Client: The target is subunit F of an A1AO H+ ATPase from Thermoplasmatales, possibly a single domain of it. The binder is an antibody Fv, with heavy chain HC and light chain LC. Residues are numbered sequentially along each chain.

Target: MNNICVIGERELITGFKLIGIGDAFEFKDKNDVLRIFNAKKYKYIFLSQSTERYFNENELNILKSSIDPLVIFVPMPGISEEESVFELAKRILGIDIGD
Starting design, HC and LC: VH: EVQLQQSGPELVQPGASVKISCKTSGYTITDRDLHWVKQSHGKSLEWIGGIFPVQGYISYKQSFKDKATLTVDKSSSTAYMELNSLTSEDSAVYYCATDPPEYWGQGTLVTVSA VL: DILLTQSPAILSVSPGERVSFSCRASQSIGSRVHWFQQRINGSPRLLIEYANELVSGIPSRFSGSGSGTDFTLTINSVESEDIADYYCQQFYTTVKTFGSGTKLEIK

In silico complex, binder last:
Amino acid sequence: MNNICVIGERELITGFKLIGIGDAFEFKDKNDVLRIFNAKKYKYIFLSQSTERYFNENELNILKSSIDPLVIFVPMPGISEEESVFELAKRILGIDIGD
Amino acid sequence: EVQLQQSGPELVQPGASVKISCKTSGYTITDRDLHWVKQSHGKSLEWIGGIFPVQGYISYKQSFKDKATLTVDKSSSTAYMELNSLTSEDSAVYYCATDPPEYWGQGTLVTVSA
Amino acid sequence: DILLTQSPAILSVSPGERVSFSCRASQSIGSRVHWFQQRINGSPRLLIEYANELVSGIPSRFSGSGSGTDFTLTINSVESEDIADYYCQQFYTTVKTFGSGTKLEIK
């Protein structure tokens, strides 16, 4: 999971931490996201979709068109529970080990 | 606390240049975008350009590309705007501001005399 | 460049009245609008960011609404200290633009 980070609301990052993603950052400012993106430390950046409104058109185009890192915009679940976010994270990361 | 302190008023002759400073404190100057705004007396605000340190570029409104030059000195935490070839149309108050634009400098009055 | 049209140019109201300021963008910009107050001889003061988010320290009588092309700033009960010019600004493009402003006067 060293190639993956998540950026977003506390509820979102808690869900990703539960499945083993340690590089989880609470969203504070668009420039923190752009700084992480530009550092090229991660191959996958999971970014809360709610943060889109803080970026201008050019910044969004840069994030959405990138293939390395790949930025994946994550909608929050309709139910605001940590367990719901946990299941979303499992599906996105392909962690579905028949329980 | 974030503060933006601008240099004092300038009275200059037509054709001269002026360099306005915007000293920042309370944050690291490369952490936020910083932009410059012109306001002629009794008129609206007009965006001149901005410095985008995380993306590493400077952008100008087209009408200011040959008028204004924006620079940053990271060691002094100071942004600068130089206006060249001044005319009476350049007489205005000039502001620096962060982005999001919660913090503004106090403004610098530039007066271009006849 | 994106044109922001503010109307009316002047609003004249009595203390305690509700007043609304209009800002219309020449294209859809989502919620990428800020609202400013500027008193005479003062620097612009951010009131509302991202169309509807009240800035910390700004009185709750101020609110913002709208998305897309039509945006509104509202003062639900005007006070004498609210005499000022009010501007909208878009940040959807890298080149930012401001509206021409609306002057608030108290009768």

What does the binder face on this target?

Consultant: Subunit F belongs to a rotary machine that couples ATP to ion transport across a membrane. The site is made of two stretches of the target, D29 to N38 and E52 to I62, mostly helical, with D29, F55 and N56 in loops. The first stretch is positively charged at K30 and R35, with a greasy spot at L34. The second mixes charges, such as R53, E57 and E59, with Y54, F55 and I62.

In the starting model, HC covers the first stretch. HC D31 pairs with target R35, HC D33 and D99 with target K30, and HC V54 and Q55 lie against target L34. LC covers the second: LC R32, Y50, N52 and E53 gather around target E52 to F55, and LC Y92 sits on target E57. None of this is measured: the structures are computed, and every verdict on binding comes from a structure prediction model's scoring of the interface.

Client: The first step makes three substitutions together: HC D31K in CDR-H1, HC V54Q in CDR-H2 and LC N52D in CDR-L2. What do they replace, and what follows?

Consultant: HC D31 forms a salt bridge with target R35 and a backbone hydrogen bond to N31. HC V54 packs against target N31, L34 and R35, and its backbone bonds to N38. LC N52 hydrogen-bonds to target R53. The trio is predicted to be severely damaging, so the starting design remains the current lead. The model no longer settles on a reliable docked arrangement, so there are no new contacts to read. One likely factor is that D31K puts a positive charge where a negative one met R35, but the step can't separate the three.

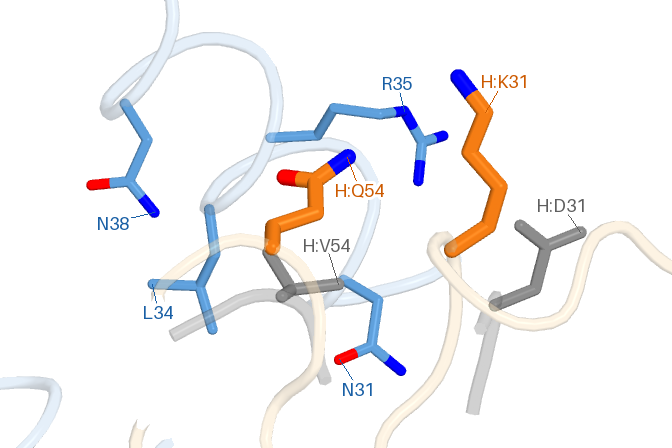
HC D31K and V54Q near target N31, L34, R35 and N38, with the old side chains in gray, the new ones in orange and the target in blue. In every panel, a dashed line is a polar contact in that particular model; the text counts only contacts that most of the models share.

Client: Next is a single substitution, HC T30G, also in CDR-H1. Does it matter?

Consultant: HC T30 sits at the edge of the interface, with only slight contact to target R35. Its replacement is predicted to be tolerated, with no clear change in binding, and the current lead stays. G30 keeps the same slight contact. The likely reason is that T30 contributes little for the glycine to lose.

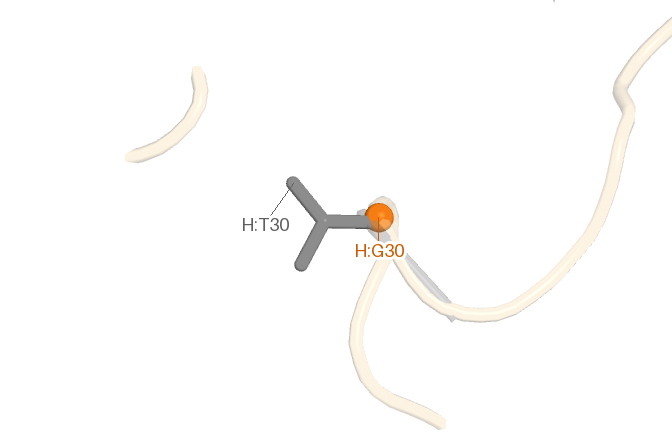
HC T30G, with no target residue close enough to be drawn.

Client: The following step combines HC R32K in CDR-H1, LC G30R in CDR-L1 and LC K96R in CDR-L3. What were those residues doing?

Consultant: Very little. HC R32 grazes target N31, and neither LC G30 nor LC K96 has a steady contact. Together, the substitutions are predicted to bind more weakly, and the lead is unchanged. HC K32 still grazes N31 and LC R30 touches nothing steadily, but LC R96 now lies near target K30. Repulsion between those two positive charges may contribute. New contacts elsewhere, including a hydrogen bond from HC Q55 to target E59, evidently don't compensate.

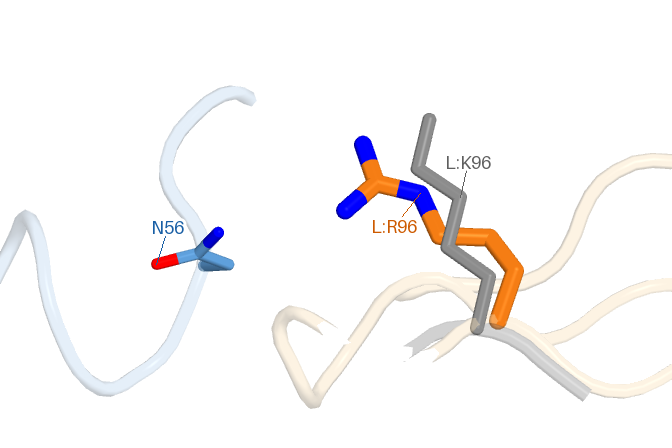
LC K96R near target N56.

Client: Now HC Q55L in CDR-H2, on its own. Q55 packs on target L34 and hydrogen-bonds to N38. What happens when that polar group goes?

Consultant: The design is predicted to bind more tightly, and HC L55 becomes part of the current lead. The hydrogen bond to N38 is gone, but L55 still packs on target L34 and now reaches I62 as well. A greasy side chain probably suits these two greasy neighbors better than a polar one does.

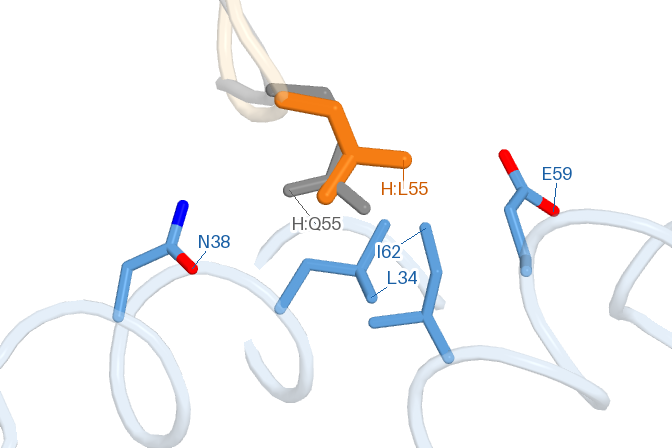
HC Q55L near target L34, N38, E59 and I62.

Client: On that lead, the next step joins HC R32K, LC N52D and LC Y92K, the last in CDR-L3. What is at stake?

Consultant: HC R32 again only grazes target N31. LC N52 hydrogen-bonds to target R53. LC Y92 packs on target E57 and shares a backbone-to-backbone hydrogen bond with it. As a set, the changes are predicted to be tolerated, neither helping nor hurting clearly, so they aren't carried forward. HC K32 grazes D29 and N31, LC D52 forms a salt bridge with R53, and LC K92 keeps the backbone bond to E57 but loses the packing. Since every side chain here is still compatible in charge with its neighbors, a small net effect is plausible.

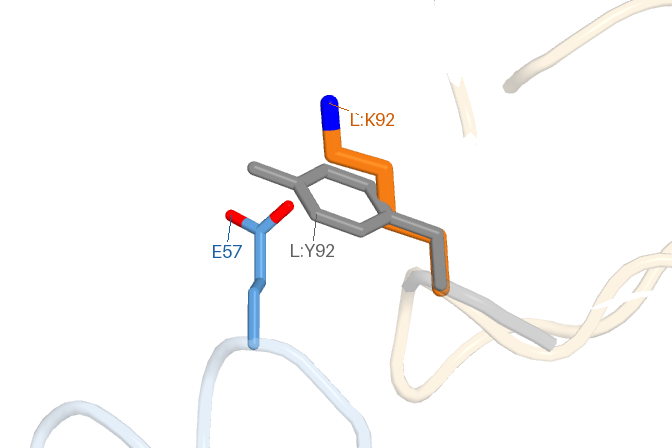
LC Y92K near target E57, modelled together with HC R32K and LC N52D.

Client: And LC Y92K alone, on the same lead? The tyrosine's contacts with E57 are as you just described.

Consultant: Again there is no clear difference, and the lead stands. LC K92 keeps the backbone bond to target E57 without the tyrosine's packing. Several HC contacts also shift in the model: D33 loses its salt bridge with target K30, for example, while D99 gains a backbone hydrogen bond to N31. Lysine's positive charge suits E57, which may offset the lost packing.

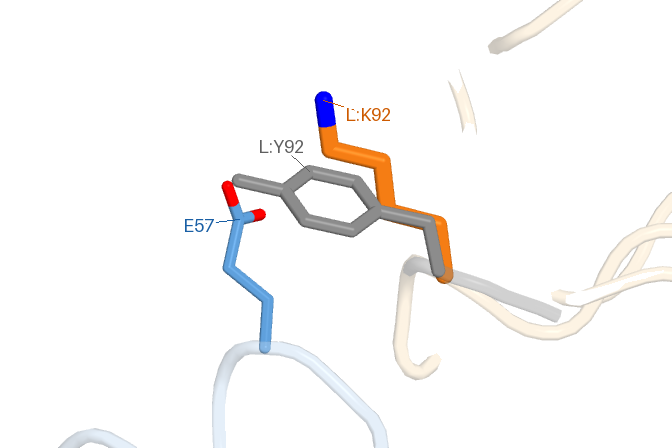
LC Y92K as a single substitution near target E57.

Client: The next step returns to HC, with D31F, V54I and, in CDR-H3, D99Y. What do the old residues hold?

Consultant: In the current lead, HC D31 pairs with target R35 and makes backbone hydrogen bonds to N31 and R35. HC V54 packs on N31, L34 and R35 and bonds through its backbone to N38. HC D99 forms a salt bridge with K30. Replacing all three is predicted to be highly damaging, and the lead doesn't move. No dependable pose remains from which to describe new contacts. Removing two negative charges that face K30 and R35 is a likely cause, although the share due to each substitution, V54I included, is unknown.

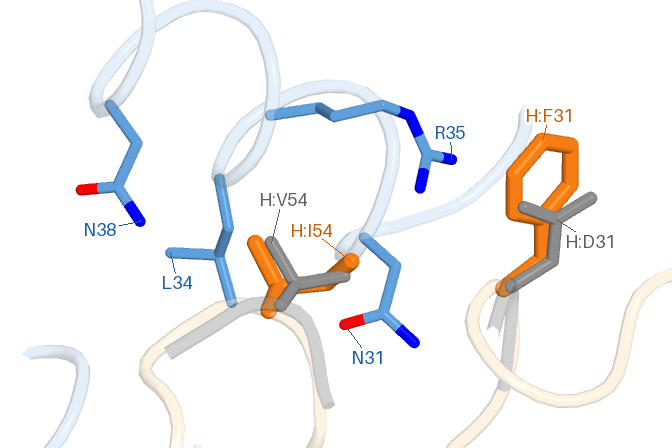
HC D31F and V54I near target N31, L34, R35 and N38.

Client: Then come HC D31Y, D33A and Y57Q. D31 we know. What about the other two?

Consultant: HC D33, in CDR-H1, forms a salt bridge with target K30, though it also sits near the like-charged E59. HC Y57, in CDR-H2, lightly touches N56 and N58. This combination, too, is predicted to bind far more weakly, so it is dropped. HC Y31 packs on target R35, A33 has no steady contact, and Q57 gains a hydrogen bond to N58. Meanwhile HC V54 loses its packing on N31 and R35, and HC L55 loses its packing on L34. An aromatic ring resting on R35 probably can't replace a charge pair, but the three changes remain entangled.

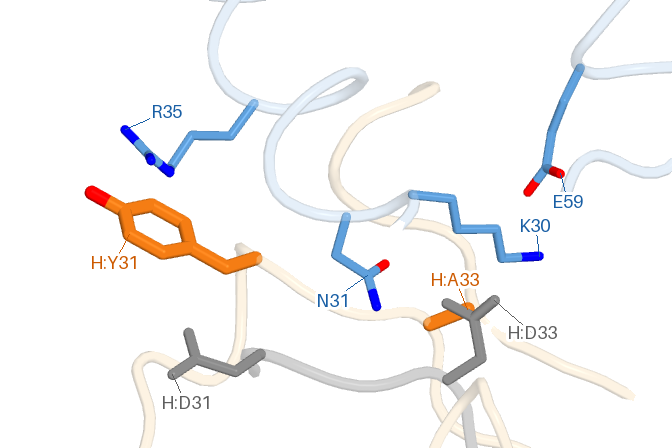
HC D31Y and D33A near target K30, N31, R35 and E59.

Client: Back to LC, with E53D in CDR-L2. E53 forms a salt bridge with target R53, and also hydrogen-bonds to and packs on Y54. Is the shorter acid enough?

Consultant: It is predicted to be tolerated, with binding about level, and the lead keeps E53. LC D53 holds the salt bridge with R53 but gives up both contacts with Y54. The retained negative charge is probably what matters most here.

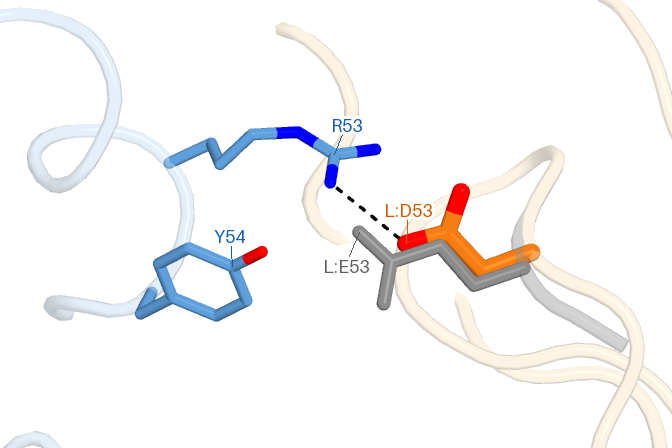
LC E53D near target R53 and Y54.

Client: The next step brings together HC R32K, LC A51N in CDR-L2 and LC Y92K. Two of these are familiar. What does A51 do?

Consultant: LC A51 has no steady contact with the target. HC R32 grazes N31, and LC Y92 holds E57 as before. The trio is predicted to be advantageous, and all three substitutions enter the current lead. HC K32 still grazes N31, LC N51 lightly touches target R53, and LC K92 this time keeps both the backbone bond to E57 and the packing on it. The contacts barely differ from before, so they don't explain the gain. Y92K alone made no clear difference, and A51N hasn't been tried by itself, so no single change can take the credit.

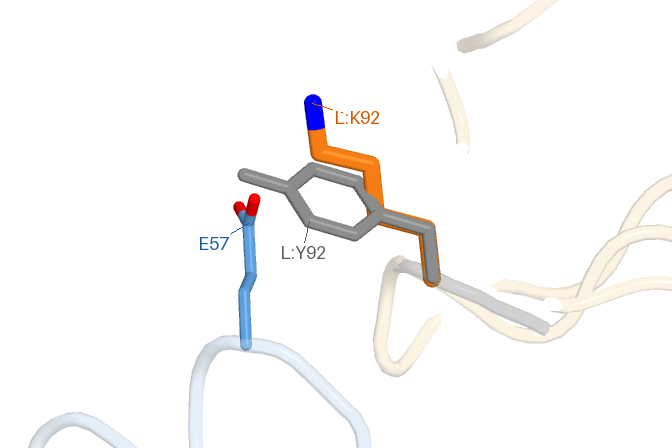
LC Y92K near target E57, modelled together with HC R32K and LC A51N.

Client: LC E53D comes up again, now on this new lead. E53 has the same contacts with R53 and Y54. Does the background change the answer?

Consultant: No. Binding is predicted to stay about the same, and E53 is kept. As before, LC D53 retains the salt bridge with target R53 and loses the contacts with Y54. That agrees with the idea that the acid's charge counts for more than its length.

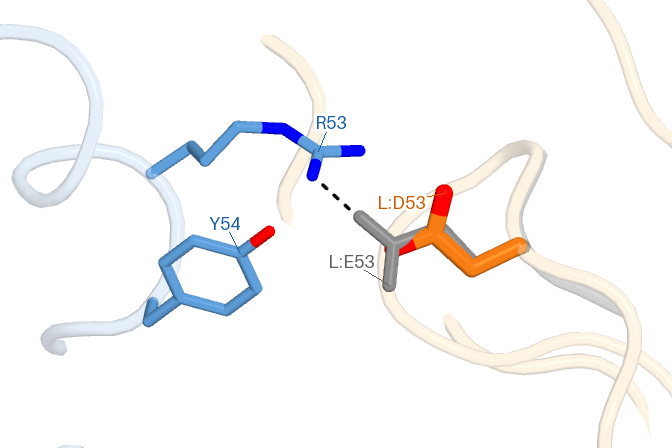
LC E53D in the updated lead, near target R53 and Y54.

Client: What about LC R32D in CDR-L1?

Consultant: LC R32 hydrogen-bonds to the backbone of target E52 and F55 and packs on R53. Its replacement is predicted to be severely damaging, and the lead stays. LC D32 only grazes R53 and F55. The aspartate is shorter and oppositely charged, and it likely can't stand in for the arginine's hydrogen bonds, even with the positive R53 close by.

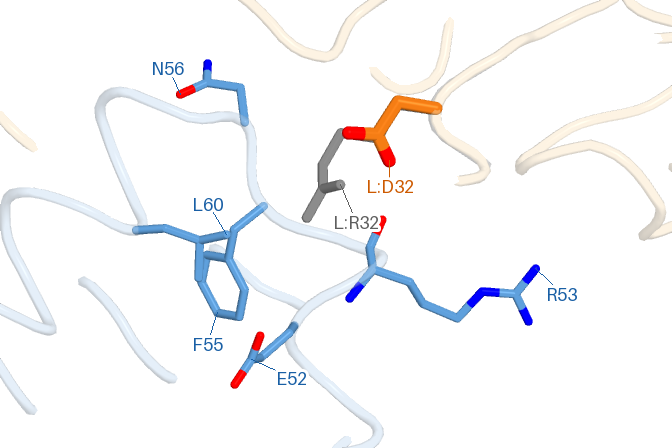
LC R32D near target E52, R53, F55, N56 and L60.

Client: LC N52D now appears as a single substitution. N52 hydrogen-bonds to target R53. Does a charge improve on that?

Consultant: Not clearly: it is predicted to bind about as tightly as the current lead, which is retained. LC D52 swaps the hydrogen bond for a salt bridge with R53. LC E53 already pairs with that arginine, so a second acid may add little.

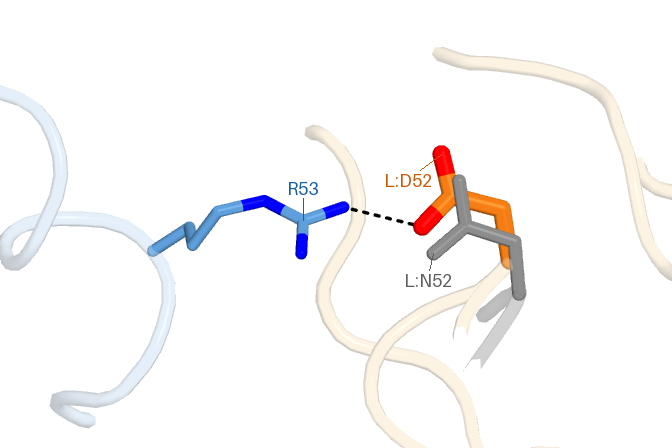
LC N52D near target R53.

Client: And LC S31G, in CDR-L1?

Consultant: LC S31 only brushes target R53. Losing it is predicted to be tolerated, with no clear shift, and the lead stands. G31 has no steady contact, and in the model HC Y57 also loses a hydrogen bond to N58. S31 probably had little to contribute in the first place.

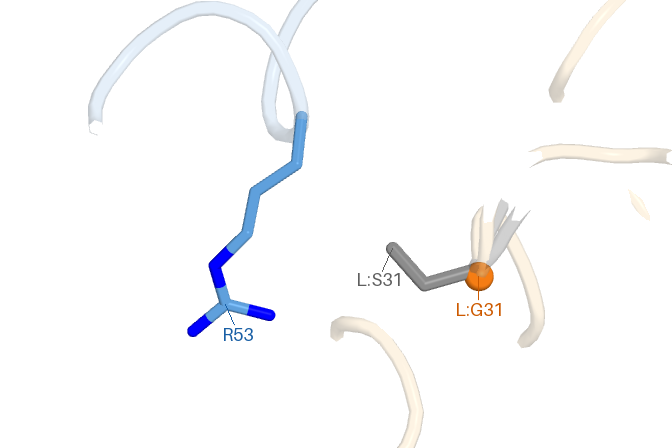
LC S31G near target R53.

Client: The next is LC F91L, in CDR-L3. F91 has light contacts with target R53, Y54, F55 and N56. Can another greasy residue serve?

Consultant: Less well: the substitution is predicted to bind more weakly, so F91 stays. LC L91 grazes only N56. LC Y50 gains packing on R53, but HC D99 loses its salt bridge with K30. Leucine is smaller and lacks the aromatic ring, which likely explains the lost contacts around it.

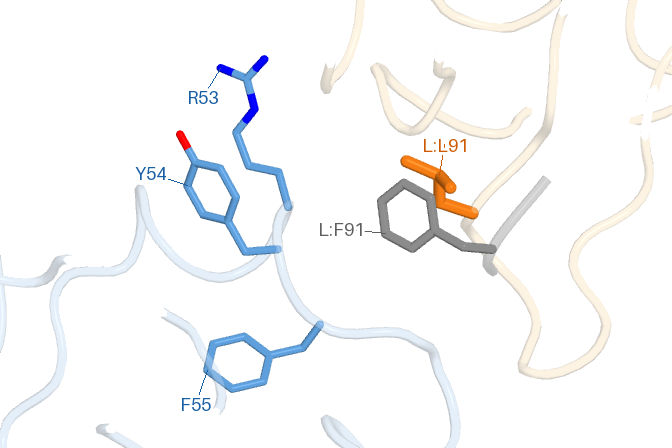
LC F91L near target R53, Y54 and F55.

Client: So which design comes out on top?

Consultant: The one carrying HC R32K and Q55L with LC A51N and Y92K. It is predicted to bind more tightly than the starting design, through a confidently modelled interface.

Best design, HC and LC: VH: EVQLQQSGPELVQPGASVKISCKTSGYTITDKDLHWVKQSHGKSLEWIGGIFPVLGYISYKQSFKDKATLTVDKSSSTAYMELNSLTSEDSAVYYCATDPPEYWGQGTLVTVSA VL: DILLTQSPAILSVSPGERVSFSCRASQSIGSRVHWFQQRINGSPRLLIEYNNELVSGIPSRFSGSGSGTDFTLTINSVESEDIADYYCQQFKTTVKTFGSGTKLEIK

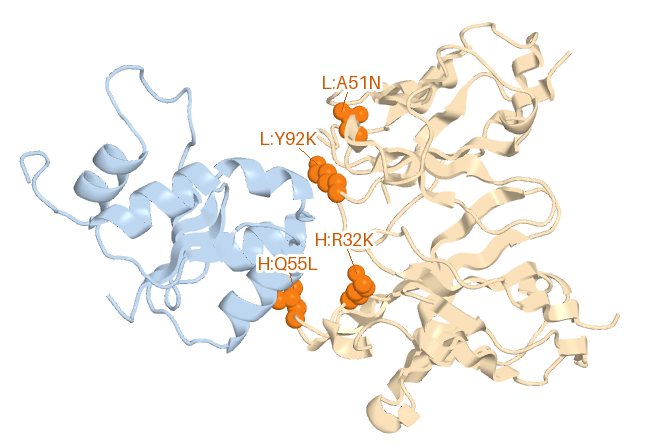
The whole final complex, with the target in pale blue, the binder in pale orange and the side chains that differ from the start as orange spheres.

Client: What does this target want from a binder?

Consultant: On HC, the predictions favor acids at 31, 33 and 99, facing target K30 and R35. Every step that replaces D31, whether with lysine, phenylalanine or tyrosine, is strongly damaging, but always alongside other changes, so the weight of each acid is unproven. Position 55 is clearer: a greasy leucine against target L34 and I62 beats glutamine. V54 packs well beside it, but its replacements were never isolated.

On LC, keep a long, positive arginine at 32 and an aromatic phenylalanine at 91; both preferences rest on single substitutions. Position 53 needs an acid for target R53, and either length serves. Position 52 accepts asparagine or aspartate, and 92 accepts tyrosine or lysine beside target E57. Asparagine at 51 is promising only as part of a combination.

Avoid placing positive charge against K30 or R35, or trading LC R32 for an acid. HC T30 and LC S31, at the rim, matter little, so effort is better spent on the charge pairs and the greasy patch.